# Shaping a minibinder for an immunity protein domain

A tyrosine sits in a loop of our target, between a proline and another tyrosine, offering both a ring to pack against and a hydroxyl for hydrogen bonding. The target is a bacterial Immunity protein 30 domain-containing protein, and its partner is a helical minibinder of 70 residues. Every structure and outcome here is a computational prediction, with no assay behind it.

Target sequence: MSKEFDIYYGEEEFKTVDGGIEDIQAVLMGEDIHAKERLLFYLDWYMDPYYNKDLSVIKEPLKELLQKIVITDNDTDIIEEAIHLLESYTDGPYAILETNKDNISKEFQHKIFYLLSDNI

Starting binder: GPNPELAVYKFYKGARRFIEGNPAAERLFLRFASIVLNGGLSPEEYMKLKVDAMRAIRKEYAKKLAEEAQ

In silico complex, binder last:
Amino acid sequence: MSKEFDIYYGEEEFKTVDGGIEDIQAVLMGEDIHAKERLLFYLDWYMDPYYNKDLSVIKEPLKELLQKIVITDNDTDIIEEAIHLLESYTDGPYAILETNKDNISKEFQHKIFYLLSDNI
Amino acid sequence: GPNPELAVYKFYKGARRFIEGNPAAERLFLRFASIVLNGGLSPEEYMKLKVDAMRAIRKEYAKKLAEEAQ
């Protein structure tokens, strides 16, 4: 019973986040799309306030990293999940997105505009 | 301890562009919110509920976009 419901807490993803922002960046800026997807899914758990984790050390570096993913990644599912995390768990301003908005694919321009226009 | 009110608010922030103008997606959000605010969820139960709700909401949004493109 418990094993069937433990798939949300992969040991590899836990170790990556426990290793800090440099380890997170190495995965999310890497070439292994499946590893990136799994880590972004884990981050949806990690950043969720339901669990009352202390994010004070990692939150701002992670916010910057997620913005870099949106402007540089080529995989639409990865970009969508990065936007989801920014929308859900962070607040503006989003300087990296604002400075580079012309480099964001047209597919995501509406989503980015929504994110940038109202973050109160 | 858990913070269900803030969790529901953050879920809404991440879902609002899928919900606005879409009654089916709104009902899915309200069901999610009702269950979470009622409490008593284990971490595993909460995570599954959140993932399932967001997938369902995004699916309703995709259906709306497909219908509007017709």
């Amino acid at each position: 019973m418990s094993k069937e419901f433990d798939i949300y807490y992969g040991e590899e993803e836990f170790k990556t986040v426990d290793g800090g922002i440099e380890d997170i960046q190495a995965v999310l800026m890497g070439e292994d799309i499946h590893a990136k997807e799994r880590l972004l899914f884990y981050l949806d758990w990690y950043m969720d306030p339901y669990y009352n984790k202390d994010l004070s050390v990692i939150k701002e570096p992670l916010k910057e990293l997620l913005q870099k993913i949106v402007i540089t990644d080529n995989d639409t599912d990865i970009i969508e999940e990065a936007i989801h995390l920014l929308e859900s768990y962070t607040d503006g301003p989003y300087a990296i997105l604002e400075t580079n908005k012309d480099n964001i694919s047209k597919e995501f321009q509406h989503k980015i505009f929504y994110l940038l226009s109202d973050n109160i | 301890g858990p913070n269900p009110e803030l969790a529901v608010y953050k879920f809404y922030k991440g879902a609002r562009r899928f919900i606005e103008g879409n009654p089916a997606a709104e009902r899915l959000f309200l069901r999610f919110a009702s269950i979470v605010l009622n409490g008593g969820l284990s971490p595993e139960e909460y995570m599954k509920l959140k993932v399932d709700a967001m997938r369902a909401i995004r699916k309703e949004y995709a259906k709306k976009l497909a219908e509007e493109a017709q």

That tyrosine is the target's Y50. Replacements always belong to the binder, and each mutant is compared with the parent sequence, meaning the best design so far.

## The ends of helix 3 and the loop after helix 1

Q: Would you tell me whether P43L binds more tightly or more loosely than the parent sequence?

A: Far more loosely, by prediction. The binder's P43, in helix 3, rests on target Y51, and its backbone hydrogen-bonds to target Y9 and Y51. The mutant cannot be placed reliably. Proline's rigidity may help in this setting, though that is only an inference.

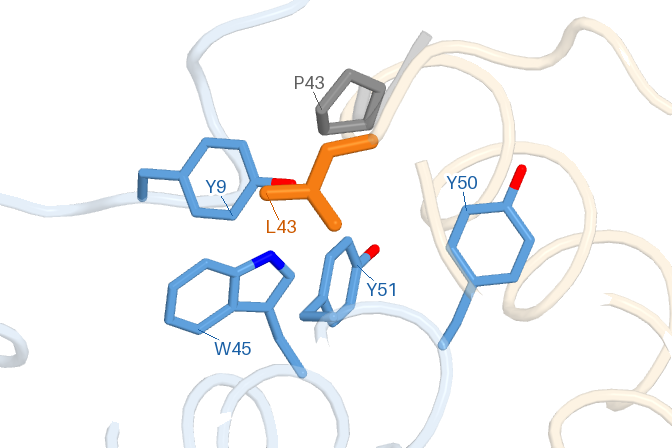
P43L laid onto the parent's pose by target Y9, W45, Y50 and Y51, with the old side chain gray, the new one orange and target residues blue. Throughout, dashed lines are the polar contacts of just the one model drawn; some don't hold up in repeat predictions, and the text doesn't count them.

Q: Does the binder bind better with R58Q?

A: No, it is predicted to bind worse. Farther along helix 3, R58 forms a salt bridge with target E81. The mutant's pose is uncertain, but neutral glutamine cannot supply that charge pairing, which probably explains the loss.

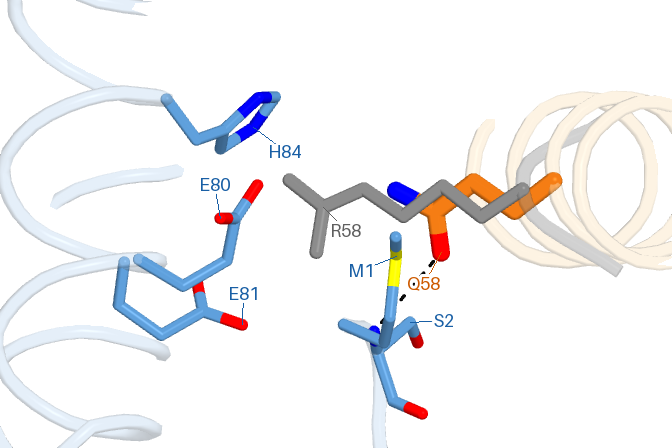
R58Q near target E80, E81 and H84.

Q: What is the expected outcome of E20M+R58Q?

A: Probably greatly diminished binding, with no dependable pose. Besides losing the arginine, the binder gives up loop residue E20, which hydrogen-bonds to target Y114. The drop exceeds that of R58Q alone, suggesting that methionine adds a cost in this background.

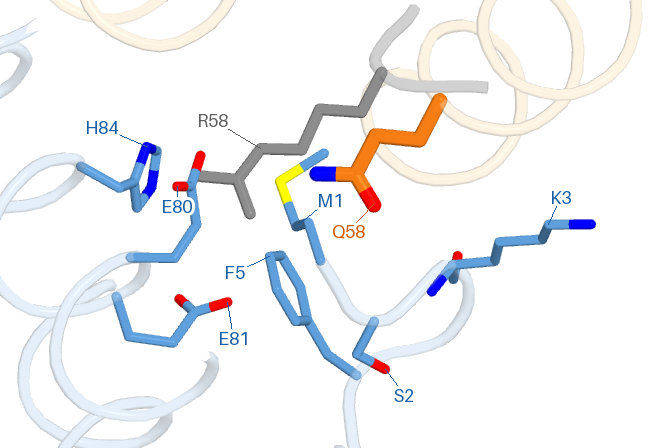
R58Q from the double mutant, near target E80, E81 and H84.

## Around the target's proline and aromatic patch

Q: How would L6A change engagement with the target?

A: It strengthens the modelled engagement, and this mutant becomes the parent sequence. In helix 1, both leucine and alanine lie against target P49, so the contacts alone do not explain the gain. Perhaps a smaller side chain lets the helix settle more comfortably.

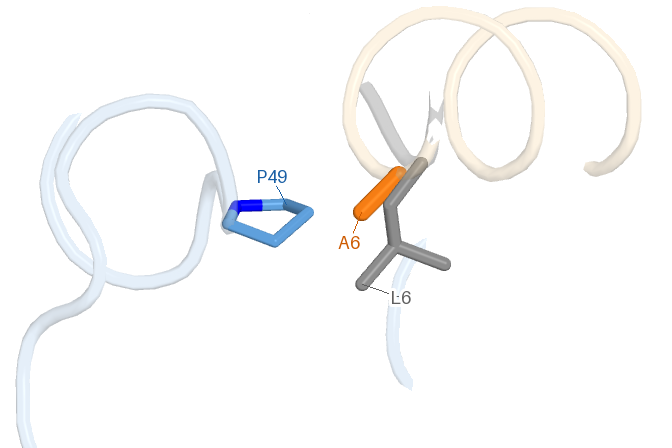
L6A beside target P49.

Q: Should Y9R+E20M+P43L+M47F be considered a gain-of-binding mutant?

A: Yes, it gains predicted binding, and all four replacements carry forward. Binder Y9 only grazes target I120, and R9 finds no lasting partner. M20 brushes target Y114 where glutamate made a hydrogen bond.

In helix 3, L43 trades proline's backbone hydrogen bond to target Y51 for packing against target W45, Y50 and Y51. F47 keeps methionine's contacts with target F5 and W45 and also reaches F41. Filling this aromatic patch plausibly helps, but no single replacement can take the credit. Notice that P43L and E20M both appeared in weaker mutants, so their effects seem to depend on the surrounding sequence.

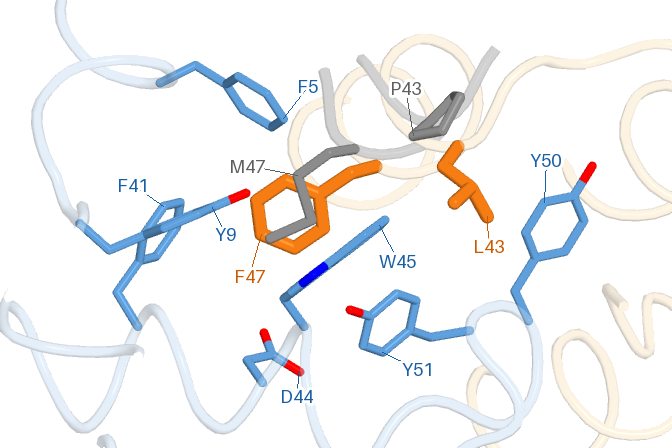
M47F and P43L among target F5, F41, W45, Y50 and Y51.

Q: Does G14L+E44I+K48E+K50A bind more tightly or more loosely?

A: Much more loosely in the prediction, which settles on no clear pose. In the parent, binder G14 skims target E87 and S88, leaving perhaps little room for leucine, while binder E44 and K48 lean on target F5. Binder K50 forms salt bridges with target D44 and D48 and hydrogen-bonds to target Y89 and the D44 backbone. Losing that network is a likely cause, though these replacements cannot be separated here.

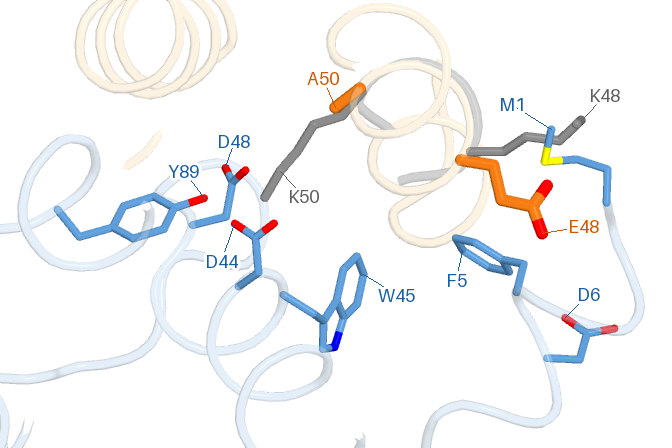
K50A and K48E laid onto the parent's pose, near target F5, D44, D48 and Y89.

Q: Does the binder bind better with N3V?

A: Yes, it is computed to bind better, and V3 joins the parent sequence. At the start of helix 1, N3 touches target P49 and shares a backbone hydrogen bond with it. Valine instead packs against target Y50. Binder G1 loses its hydrogen bond to target N52, and binder P2 leaves target Y50, so a nonpolar side chain on that ring apparently outweighs what is surrendered.

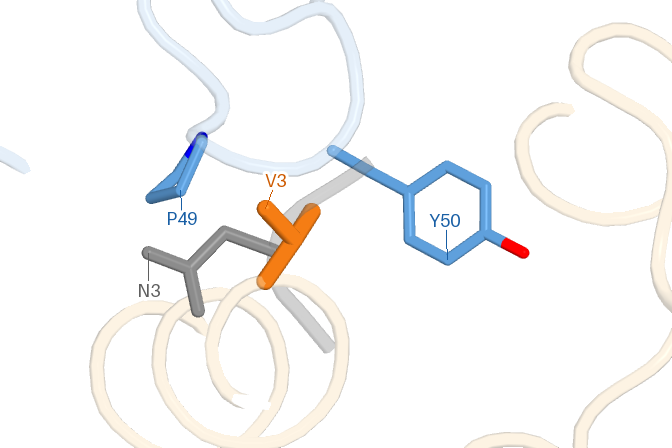
N3V beside target P49 and Y50.

Q: What is the expected outcome of L43W?

A: Probably far weaker binding, and the mutant has no trustworthy placement. The binder's leucine nestles among target W45, Y50 and Y51. Tryptophan may simply be too large and rigid for that space, however well aromatic rings can pair.

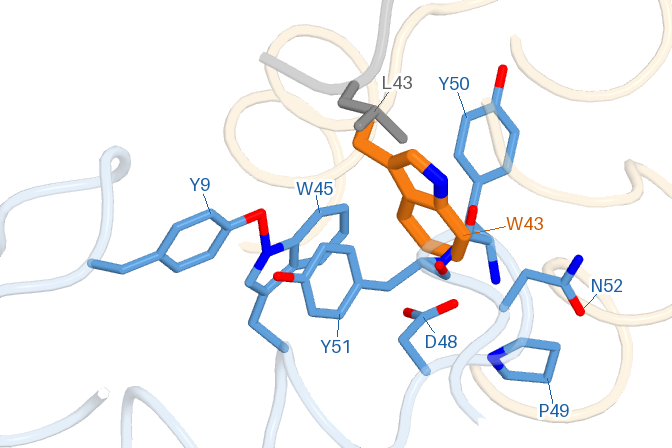
L43W laid onto the parent's pose among target W45, Y50 and Y51.

## The charged faces of helices 1 and 3, and their margins

Q: How would K13F+R58M change engagement?

A: It sharply weakens predicted engagement, leaving the pose unresolved. Binder K13 lies along target E87, hydrogen-bonds to the backbone of target T90 and pairs with target D91. Binder R58 pairs with target E81 and hydrogen-bonds to H84. Nonpolar side chains presumably suit these acidic surroundings poorly, although each replacement's share is unknown.

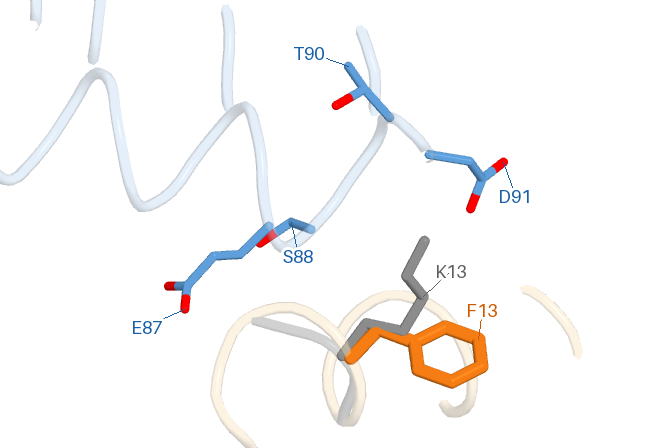
K13F laid onto the parent's pose near target E87, T90 and D91.

Q: Is P4I+R55S a gain-of-binding mutant?

A: No, it loses a great deal of predicted binding and yields no convincing pose. Binder P4 only just reaches target Y50, and binder R55 has no consistent partner in this parent, so the contacts do not explain the loss. An effect on the binder's own helices is possible.

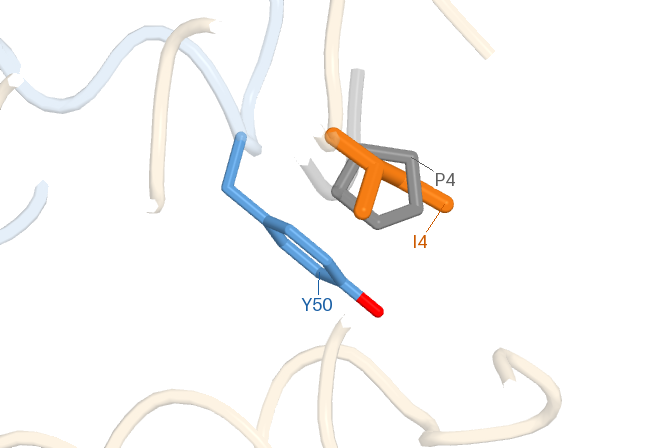
P4I beside target Y50.

Q: Can you say whether R17E binds more tightly or more loosely?

A: More loosely, as modelled. In helix 1, R17 forms salt bridges with target E80 and E87, despite lying near the positive target K111. Glutamate pairs with K111 but gives up both acids. Binder M54 also loses target H84, and binder R58 loses target E81 and H84. Relieving one repulsion seems a poor trade when the neighbourhood is mostly acidic.

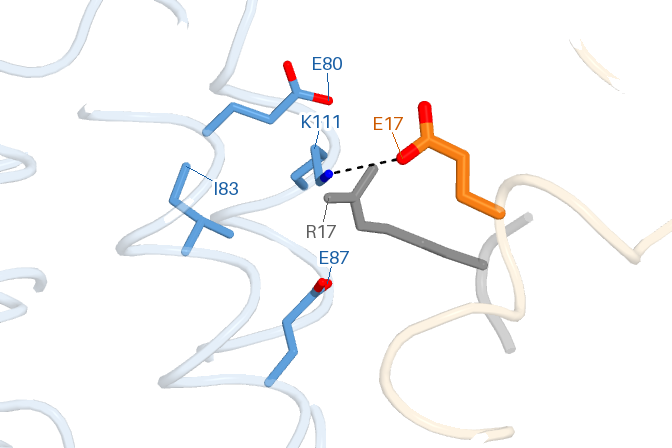
R17E among target E80, I83, E87 and K111.

Q: Does the binder bind better with K50A alone?

A: No, the prediction is far worse, with no stable placement. Alanine can neither pair with target D44 and D48 nor hydrogen-bond to target Y89. This isolates one replacement from the earlier quadruple mutant, and shows that removing the binder's lysine is enough for a large computed loss.

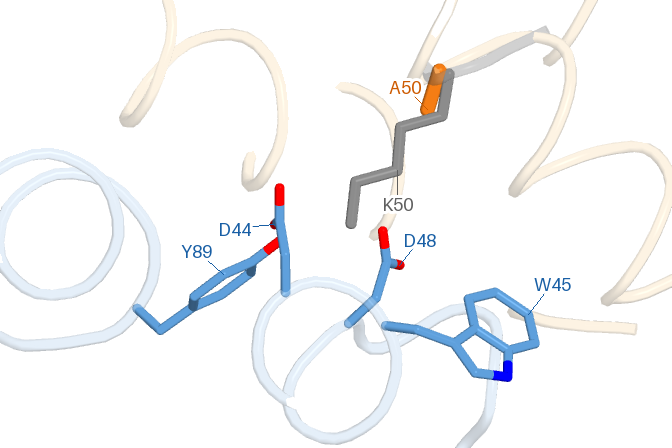
K50A laid onto the parent's pose by target D44, W45, D48 and Y89.

## The loop before helix 3 and its neighbours

Q: What is the expected outcome of S42F?

A: Probably much diminished binding, and the pose is in doubt. Binder S42 makes only glancing contact with target Y50, which explains little. A serine just before a helix often caps it, so phenylalanine might unsettle the start of helix 3.

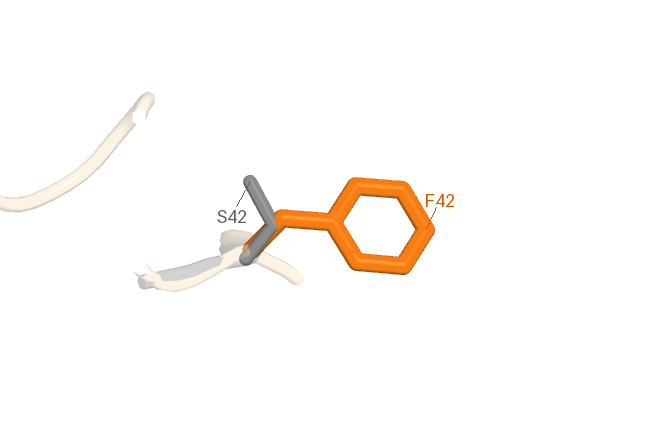
S42F laid onto the parent's pose, with no target residue near enough to draw.

Q: How would A7K+L41M+E44R+R55E change engagement?

A: It greatly weakens computed engagement, and no reliable pose emerges. Binder A7 sits against target Y50, and the backbone of binder L41 hydrogen-bonds to the same tyrosine. Binder E44 hardly reaches target I7, and binder R55 lacks a steady contact. Lysine could crowd the tyrosine, but the two charge reversals or the methionine could also contribute.

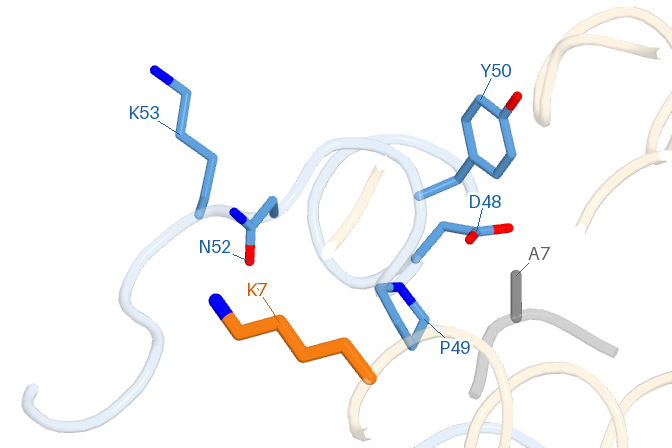
A7K laid onto the parent's pose near target D48, P49, Y50 and K53.

## Around the target's Y89 and E80

Q: Should K10A+F18Y count as a gain-of-binding mutant?

A: Yes, it gains modelled binding and becomes the parent sequence. In helix 1, A10 keeps lysine's packing against target P49 and Y89 while removing a positive charge near target K59. Binder F18 scarcely meets target E80, whereas tyrosine's added hydroxyl allows a hydrogen bond to it. Binder R17 also stops packing against target K111. Either replacement could help, and neither is tested alone.

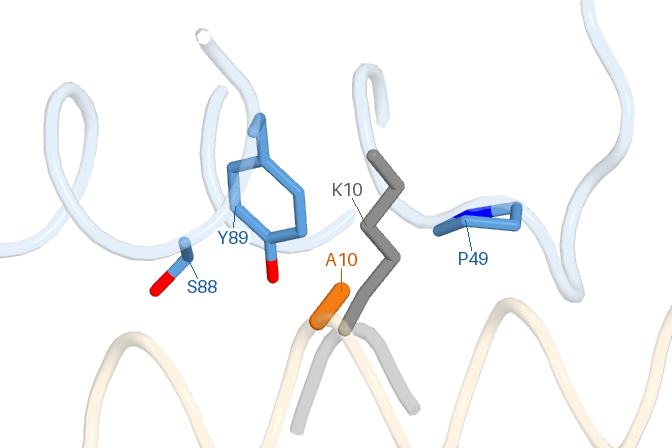
K10A beside target P49, S88 and Y89.

Q: Would K50H bind more tightly or more loosely?

A: Far more loosely, according to the prediction. Histidine still hydrogen-bonds to target D44 and D48, but the salt bridges and the bond to target Y89 disappear. Binder R17 regains target K111, while binder V3, K13 and R16 lose their packing on target Y50, E87 and Y114, respectively. Histidine is shorter and usually neutral, so this site appears to need lysine's charge and reach.

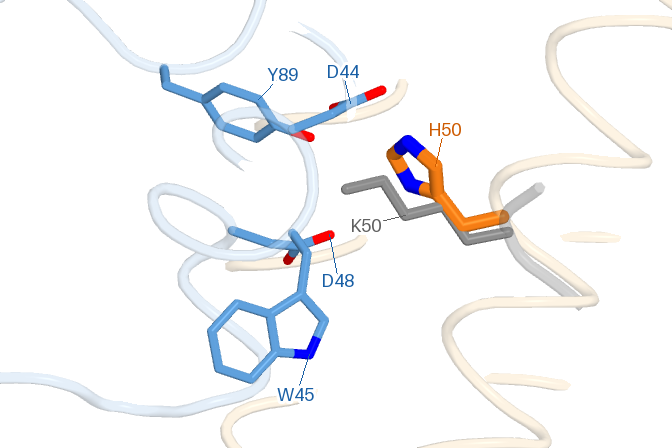
K50H among target D44, W45, D48 and Y89.

Q: Does the binder bind better with A10Q?

A: No, its predicted binding is worse. Glutamine touches target P49 and Y89 just as alanine does, so the contacts offer no clear reason. A longer polar side chain may pay to be confined there without gaining a hydrogen bond.

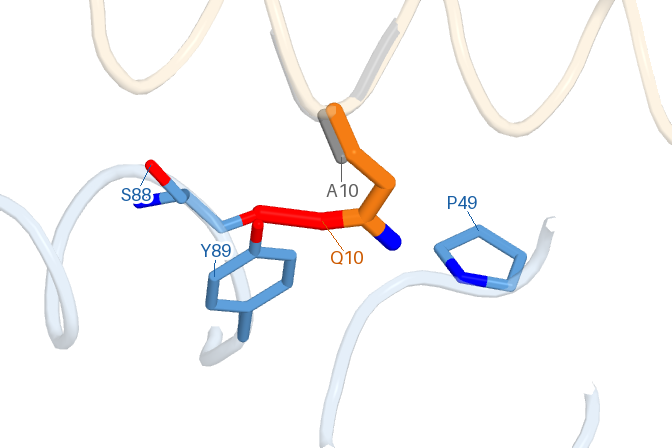
A10Q beside target P49, S88 and Y89.

## The whole interface

The best design carries N3V+L6A+Y9R+K10A+F18Y+E20M+P43L+M47F. It is predicted to bind far better than the starting binder, with a confidently modelled interface.

Final binder: GPVPEAAVRAFYKGARRYIMGNPAAERLFLRFASIVLNGGLSLEEYFKLKVDAMRAIRKEYAKKLAEEAQ

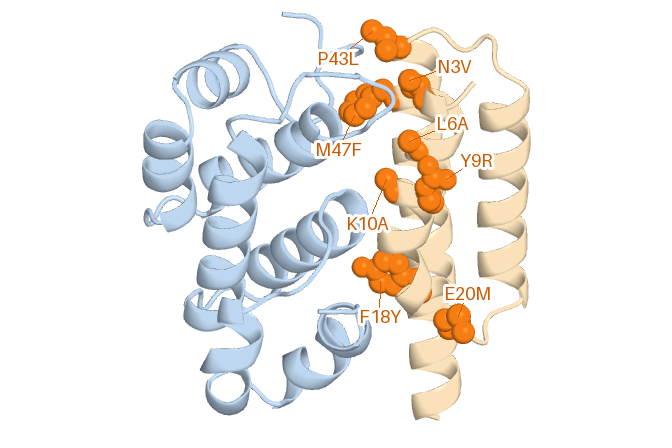
The final complex, with the target pale blue, the binder pale orange and the side chains that differ from the start as orange spheres.

So what does this target want? Around its P49, Y50 and Y89, the predictions favor compact nonpolar side chains: the binder's V3, A6, A7 and A10. Its aromatic patch accommodates binder L43 and F47, which arrive as part of a group, with binder Y46 packing alongside and hydrogen-bonding to target D48.

On the target's acids, the predictions favor long, positive side chains. The clearest case is binder K50 at target D44 and D48, followed by binder R17 at target E80 and E87 and binder R58 at target E81. Binder K13 at target D91 and the Y18 hydroxyl at target E80 fit this polar surface too, though neither is tested alone.

The predictions argue against neutralizing or reversing those positive charges, putting glutamine at binder position 10, or placing large rings at binder positions 42 and 43.